Mutating a nanobody against a Sphingobium Rap1a protein

The target was a Rap1a immunity protein domain-containing protein from Sphingobium, possibly a single domain of it.

Target sequence: MFETGATLLAKCRNKAPEYALACTAYVVGVVDGIRKDVFIGRARPVCWPDSMSAVEARRLTVAYLERWPDQRSAPASVLVSVALNERWPCQK

Starting nanobody, numbered sequentially along the chain: QVQLQESGGGLVQAGGSLRLSCVASGRTSSIIYTVWFRQAPGKERKFVAAIVNGSLEYAESVKGRFTISRDNAKNTVHLQMNSLKPEDTAVYYCHSVDYDNSKHYWGKGTQVTVSS

Here is the predicted structure of the unmutated complex.
Amino acid sequence: MFETGATLLAKCRNKAPEYALACTAYVVGVVDGIRKDVFIGRARPVCWPDSMSAVEARRLTVAYLERWPDQRSAPASVLVSVALNERWPCQK
Amino acid sequence: QVQLQESGGGLVQAGGSLRLSCVASGRTSSIIYTVWFRQAPGKERKFVAAIVNGSLEYAESVKGRFTISRDNAKNTVHLQMNSLKPEDTAVYYCHSVDYDNSKHYWGKGTQVTVSS
């Protein structure tokens, strides 16, 4: 894995433009990767709206990482997924 | 409410195996996330393995030795730990999120001790 929750959060907190881009690009890349896995049948469906913006996905991810420091050693890709699933859970 | 309880820890010699279980009880139908973390004395809590939405992830230090799996009939997530090393000594915690109400649940932990 390339990022943990901790390393991603550090990039997202950095004010330099290259780190802001790296933060957003990582989150969007994870979103697209998960949607690909759902499309090919390797993952269960998600209920994230197709209209979810990059800004919103980043915001939710950062808020989740801030709120749960004890989880930050986990892969950032896992934590992005959990953060977005918390906002848009699939109904039973 | 959801309750998580770990079991299966204990003392084992290096090279041995243990199987940890995380049993979820209560309203568990909205739980699709389970992560194992471990914490050695004086150290930060560290990621071990996760099952999220059916996808599996492992820390590099445990790949090939540990396997996470889910038994949906029993609402149980297992962590099969093979080829155990002294550095695997830690308290192991399971963590899950109930997405219906955004509640986070942690187990109380189970001790794993690997002697050389």
């Amino acid at each position: 894995m390339f990022e943990t929750g901790a390393t991603l959060l550090a990039k997202c907190r950095n004010k330099a433009p290259e780190y802001a881009l790296a933060c957003t690009a990582y989150v969007v890349g994870v979103v697209d990767g998960i949607r690909k896995d759902v499309f090919i049948g390797r993952a269960r469906p998600v209920c994230w709206p197709d209209s979810m913006s990059a800004v919103e996905a980043r915001r939710l991810t950062v808020a989740y990482l801030e709120r749960w420091p004890d989880q930050r050693s986990a892969p950032a890709s896992v934590l992005v997924s959990v953060a977005l699933n918390e906002r848009w859970p699939c109904q039973k | 409410q959801v309750q998580l309880q770990e079991s299966g820890g204990g003392l084992v010699q290096a090279g041995g195996s243990l199987r940890l279980s995380c049993v979820a009880s209560g309203r568990t139908s909205s739980i699709i996330y389970t992560v194992w973390f471990r914490q050695a004395p004086g150290k930060e809590r560290k990621f071990v393995a996760a099952i999220v939405n059916g996808s599996l992830e492992y820390a590099e230090s445990v790949k090939g030795r540990f396997t996470i799996s889910r038994d949906n009939a029993k609402n149980t997530v297992h962590l099969q730990m093979n080829s155990l090393k002294p550095e695997d000594t830690a308290v192991y915690y399971c963590h899950s999120v109930d997405y219906d109400n955004s509640k986070h649940y942690w187990g109380k932990g189970t001790q794993v001790t690997v002697s050389s």

All structures and binding changes here were predicted by a model that assessed each variant's interface, and none was measured.

The model suggested that Tyr99Arg, in the nanobody's CDR3, left affinity lower than before. The tyrosine had rested against the target's Val82, Asn85 and Glu86, whereas arginine only grazed Asn85, Pro89 and Cys90. The nanobody's Asn53 and His95 also lost contacts with target Arg44 and Gln71, respectively. Giving up a ring that covered this helix probably cost more than arginine returned here. The starting design remained the parent.

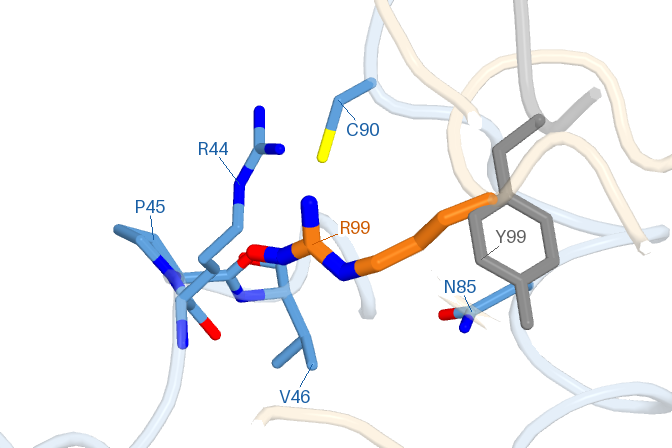
Tyr99Arg near target Arg44, Asn85 and Cys90, with the old binder laid onto the new pose, the old side chain gray, the new one orange and target residues blue. Dashes in these pictures mark polar contacts in a single prediction; only those that persist from model to model count as bonds in the text.

With Tyr33Leu in CDR1 and Asn53His in CDR2, predicted affinity fell sharply. In the parent, Tyr33 hydrogen-bonded to target Gln71 and lay against Val82, while Asn53 hydrogen-bonded to the backbone of target Arg44. The model could not place the variant reliably, so there were no new contacts to compare, and either mutation could have been responsible.

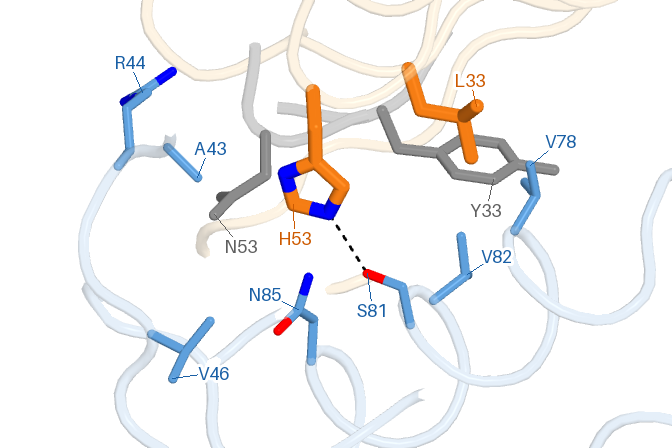
Tyr33Leu and Asn53His, with target Arg44, Val78, Ser81 and Val82.

The variant carrying Ala50Tyr and Asn53Ser, both in CDR2, was predicted to bind far worse. Again no dependable binding mode emerged. Ala50 had sat against target Val78, where a tyrosine may have been too bulky, and serine may have been too short to reproduce the hydrogen bonding of Asn53. The two effects could not be separated.

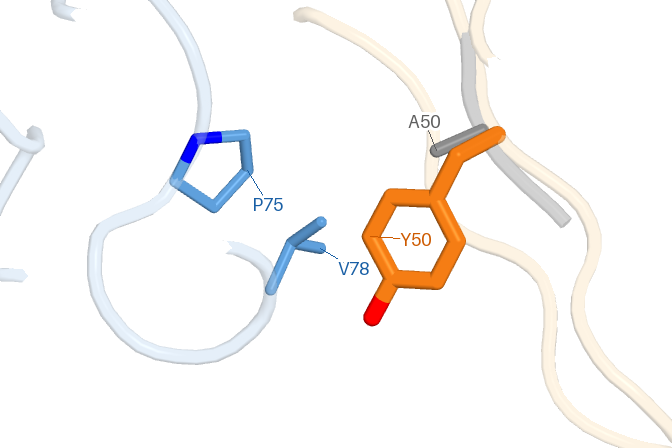
Ala50Tyr beside target Pro75 and Val78, with the variant laid onto the earlier design's pose.

The model indicated that Ser29Arg in CDR1, together with Gly54Asn in CDR2, lowered affinity. Neither original residue had a lasting contact with the target. Arg29 made none either, and Asn54 only brushed target Arg42. The nanobody's His95 stopped resting against Gln71, but the contacts offered no clear explanation, and the parent was kept.

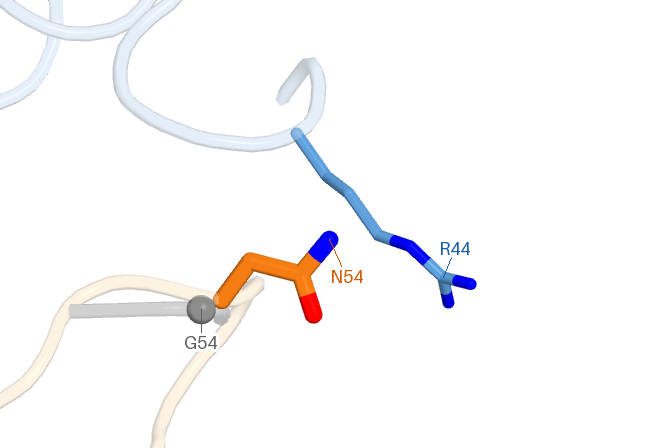
Gly54Asn, with target Arg44.

With Asn53Ala alone, affinity was expected to drop steeply. The model found no trustworthy placement for this variant. Asparagine had lain against target Arg44 and bonded to its backbone through both main chain and side chain. Alanine lacks the side-chain amide, which may have steadied this contact or shaped CDR2 itself. Losing Asn53 could therefore have been enough to explain both earlier variants that replaced it.

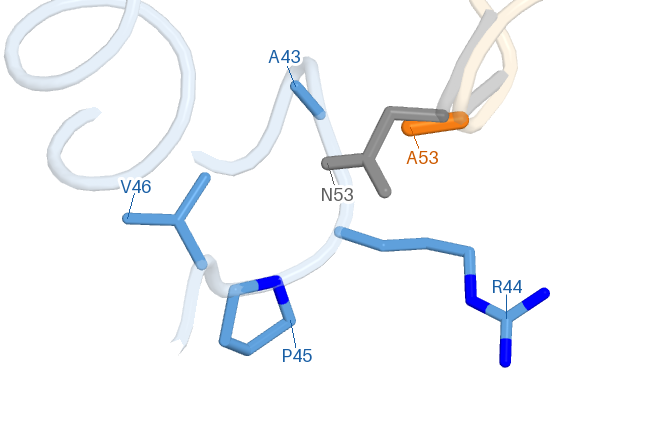
Asn53Ala beside target Ala43, Arg44, Pro45 and Val46.

The Val97Phe variant, mutated in CDR3, was predicted to bind far better. Valine had scarcely reached target Tyr64 and Val82, but phenylalanine settled against Val82, Asn85 and Glu86. Its larger nonpolar ring plausibly filled an underused space over the helix. Nearby, the nanobody's Tyr33 gained contact with Val78, Asn53 with Ala43, and Tyr99 a hydrogen bond to Ser81. His95 let go of target Gln71, and His104 no longer leaned on Trp68. This variant became the parent.

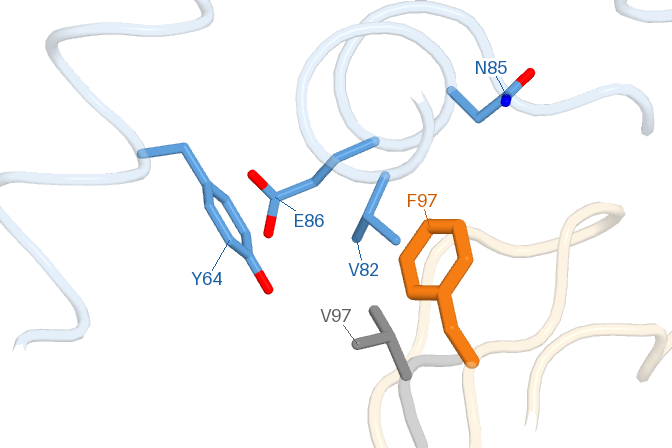
Val97Phe, with target Tyr64, Val82, Asn85 and Glu86.

The model suggested that Phe97Trp plus His104Lys, both in CDR3, left affinity far lower. Tryptophan kept the contact with target Val82 but moved from Asn85 and Glu86 toward Gln71, hydrogen-bonding to Tyr64. Lysine replaced histidine's hydrogen bond to Glu86 with a salt bridge. Meanwhile the nanobody's Tyr99 lost its bonds to Ser81 and Cys90, and Asn53 lost one to Arg44. The new contacts seemed to come at the expense of the surrounding fit, and neither mutation was kept.

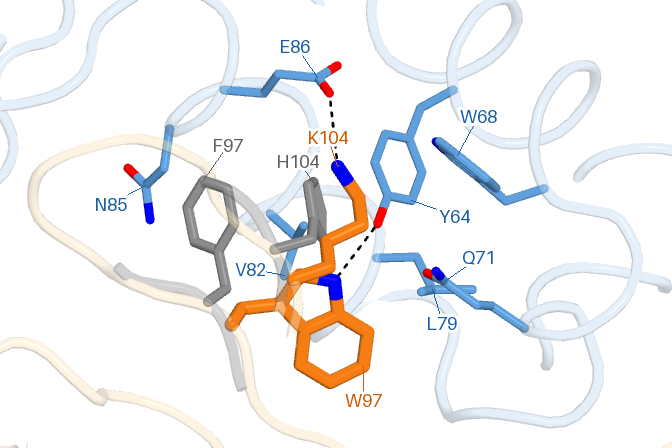
Phe97Trp and His104Lys, with target Tyr64, Trp68, Gln71, Val82 and Glu86.

When Tyr99Arg was combined with Ser102Gly in CDR3, predicted affinity increased. Arginine gave up tyrosine's hydrogen bonds to target Ser81 and Asn85, but lay along Arg44, Asn85 and Cys90, bonded to the Pro45 backbone and kept the main-chain bond to Cys90. Glycine lost serine's bonds to the Asn85 and Glu86 backbone, and the nanobody's Ile32 and Asn53 lost contacts with Arg44. Tyr99Arg had been unfavorable in the starting design, so context apparently mattered. Phe97 may have taken over covering the helix, or glycine may have let the loop adjust. Both mutations entered the parent.

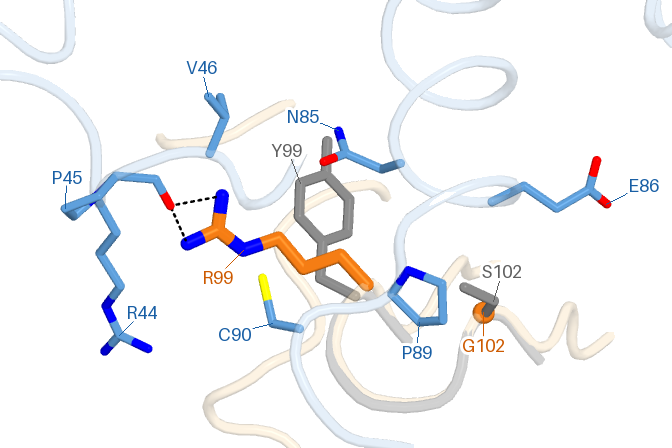
Tyr99Arg and Ser102Gly, with target Arg44, Pro45, Asn85, Glu86 and Cys90.

The Gly54Arg variant was expected to bind about as well as the parent. Glycine had made no persistent contact from this CDR2 position, and arginine merely skimmed target Arg42. So light a touch apparently added little, and the mutation was not adopted.

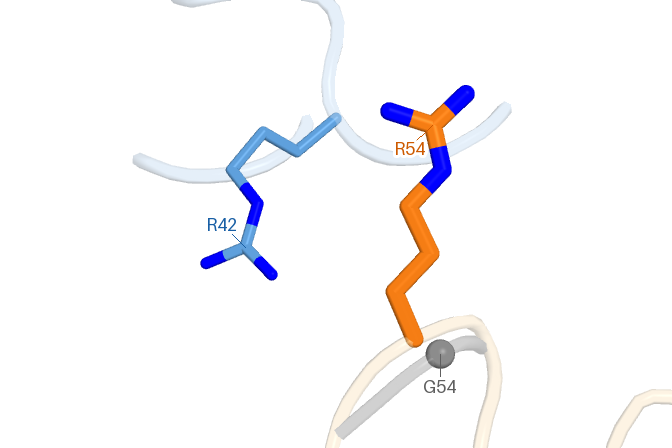
Gly54Arg near target Arg42.

According to the model, Arg27Asp in CDR1 with Asp100Phe in CDR3 reduced affinity. Position 27 stayed clear of the target. Asp100 had formed main-chain hydrogen bonds with target Cys90 and Gln91, and phenylalanine instead just lay against Cys90, Gln91 and Lys92. The nanobody's Asn53 regained contacts with Arg44, while Arg99 lost touch with Asn85. Disrupted backbone pairing was a plausible cause, although the charge reversal at 27 could also have contributed. The parent stood.

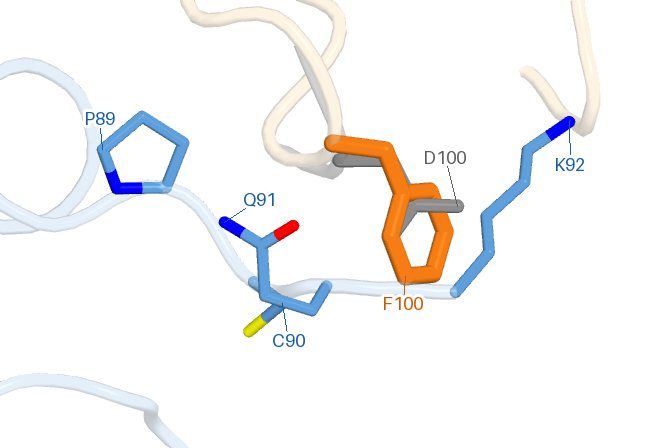
Asp100Phe, with target Pro89, Cys90, Gln91 and Lys92.

With Ser55Tyr in CDR2 and His104Trp in CDR3, affinity was predicted to decrease. Tyrosine reached target Arg42 and hydrogen-bonded to it, where serine had had no regular partner. Tryptophan bonded to Tyr64 and touched Gln71 and Val82, but lacked histidine's bond to Glu86. The nanobody's Asp100 also lost its main-chain bond to Cys90. Those losses may have outweighed the added surface, and the pair was dropped.

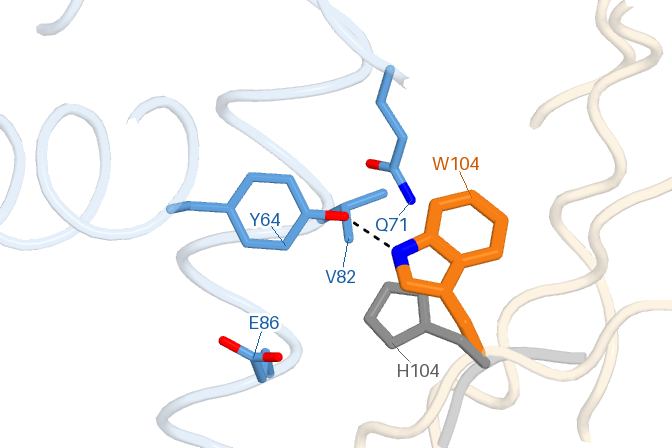
His104Trp, with target Tyr64, Gln71, Val82 and Glu86.

The variant with Tyr33Ser and Gly102Ser was predicted to bind worse. Serine at 33 hardly reached target Val78 and Val82, leaving the tyrosine's contact with Val82 largely unfilled. Restoring Ser102 recovered a bond to the Glu86 backbone, but the nanobody's Asp100 again lost its pairing with Cys90. Either the missing ring or a less accommodating CDR3 could have been the cause, and the parent was retained.

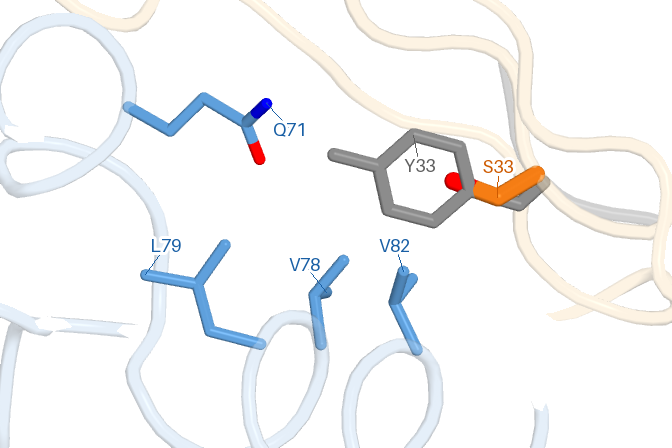
Tyr33Ser, with target Gln71, Val78, Leu79 and Val82.

The model suggested that Arg27Lys left affinity about where it was. This CDR1 mutation preserved the positive charge, and neither side chain engaged the target consistently, so little change was reasonable. Arg27 stayed.

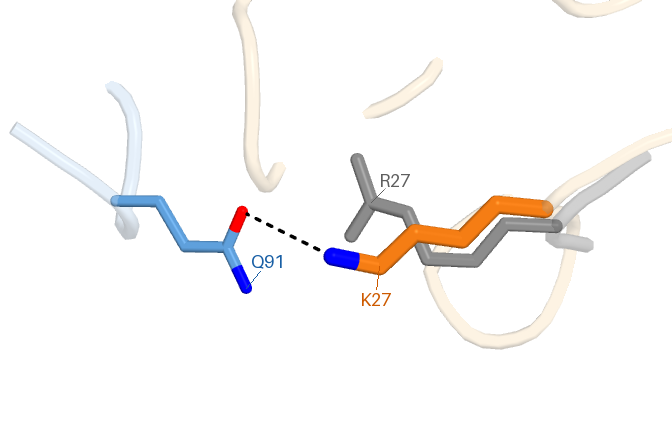
Arg27Lys, with target Gln91.

With Phe97Tyr and His104Phe together, expected affinity dropped greatly. The model could not settle on a complex. Tyrosine added a hydroxyl to a ring that had fitted against target Val82, Asn85 and Glu86, while phenylalanine at 104 could not supply histidine's hydrogen bond to Glu86. Both were plausible liabilities, but neither was tested alone.

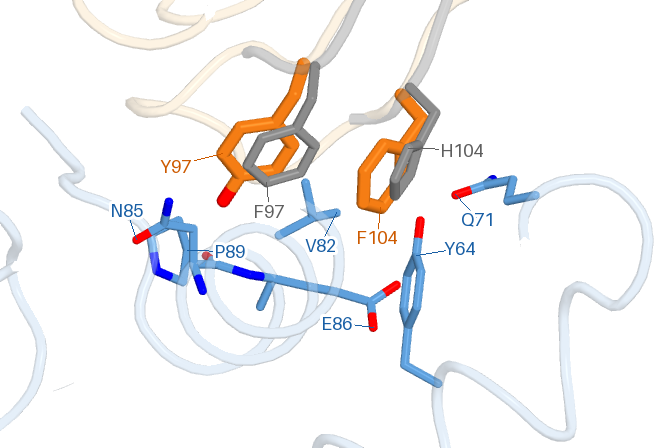
Phe97Tyr and His104Phe, with target Tyr64, Gln71, Val82, Asn85 and Glu86.

The Phe97Arg variant was expected to bind far worse. It too lacked a reliable modelled position. Although target Glu86 offered a nearby negative charge, the result suggested that this site needed a nonpolar ring over Val82 more than a flexible, charged side chain. Phe97 stayed in the parent.

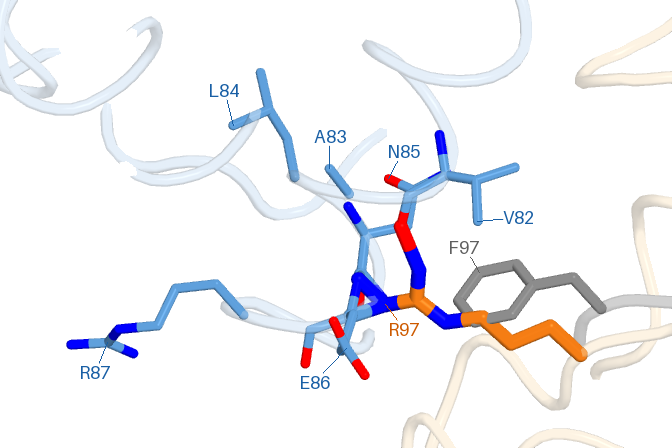
Phe97Arg, with target Val82, Asn85 and Glu86.

The model indicated that Ile32Glu in CDR1, together with Gly54Arg, raised affinity. Isoleucine had no stable contact in the parent, whereas glutamate formed a salt bridge with target Arg44. Arg54 now lay against target Arg42 with a backbone hydrogen bond, and the nanobody's Arg99 gained a bond to the Arg44 backbone. Because Gly54Arg alone had made little difference in the same parent, Ile32Glu probably drove the gain, by itself or by helping Arg54 settle. Both were carried forward.

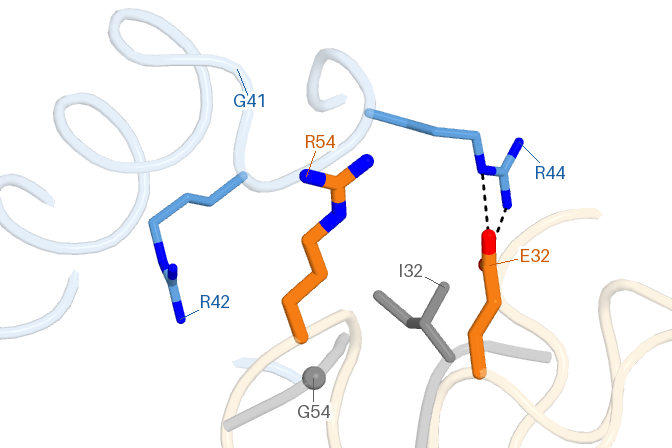
Ile32Glu and Gly54Arg, with target Gly41, Arg42 and Arg44.

This last variant was the best overall. It carried Ile32Glu, Gly54Arg, Val97Phe, Tyr99Arg and Ser102Gly, had a confidently modelled interface and was predicted to bind far better than the starting nanobody.

Final sequence: QVQLQESGGGLVQAGGSLRLSCVASGRTSSIEYTVWFRQAPGKERKFVAAIVNRSLEYAESVKGRFTISRDNAKNTVHLQMNSLKPEDTAVYYCHSFDRDNGKHYWGKGTQVTVSS

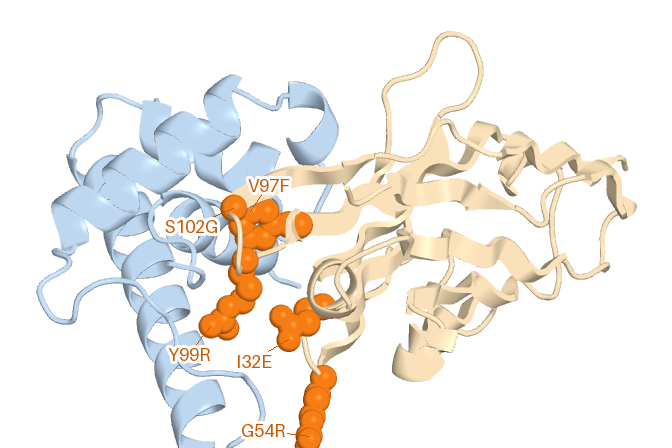
The whole final complex, with the target pale blue, the binder pale orange and side chains that differ from the start shown as orange spheres.

The predictions favored aromatic cover for the target helix bearing Val82, Asn85 and Glu86, above all from phenylalanine at nanobody position 97, with Tyr33 alongside. At the target's Arg42 to Pro45 loop they favored an acidic residue at 32 to pair with Arg44, and retention of Asn53. Arginine at 99 reached that loop's backbone, but was favored only in the company of Phe97 and Gly102. The preferred design also had main-chain pairing from positions 99 and 100 to target Cys90 and Gln91, a salt bridge from Asp100 to Arg44, and His104 between Tyr64 and Glu86. Framework residues Phe37, Phe47 and Trp106 covered the stretch from target Gln71 to Pro75, though they were never varied.

The predictions argued against arginine at 97 and against replacing Asn53. Less certainly, because the mutations came in pairs, they disfavored tryptophan or tyrosine at 97, smaller residues at 33, bulk at 50 or 100, and substitutes for His104. New contacts were generally unrewarded when they came with the loss of CDR3's backbone hydrogen bonds to the target.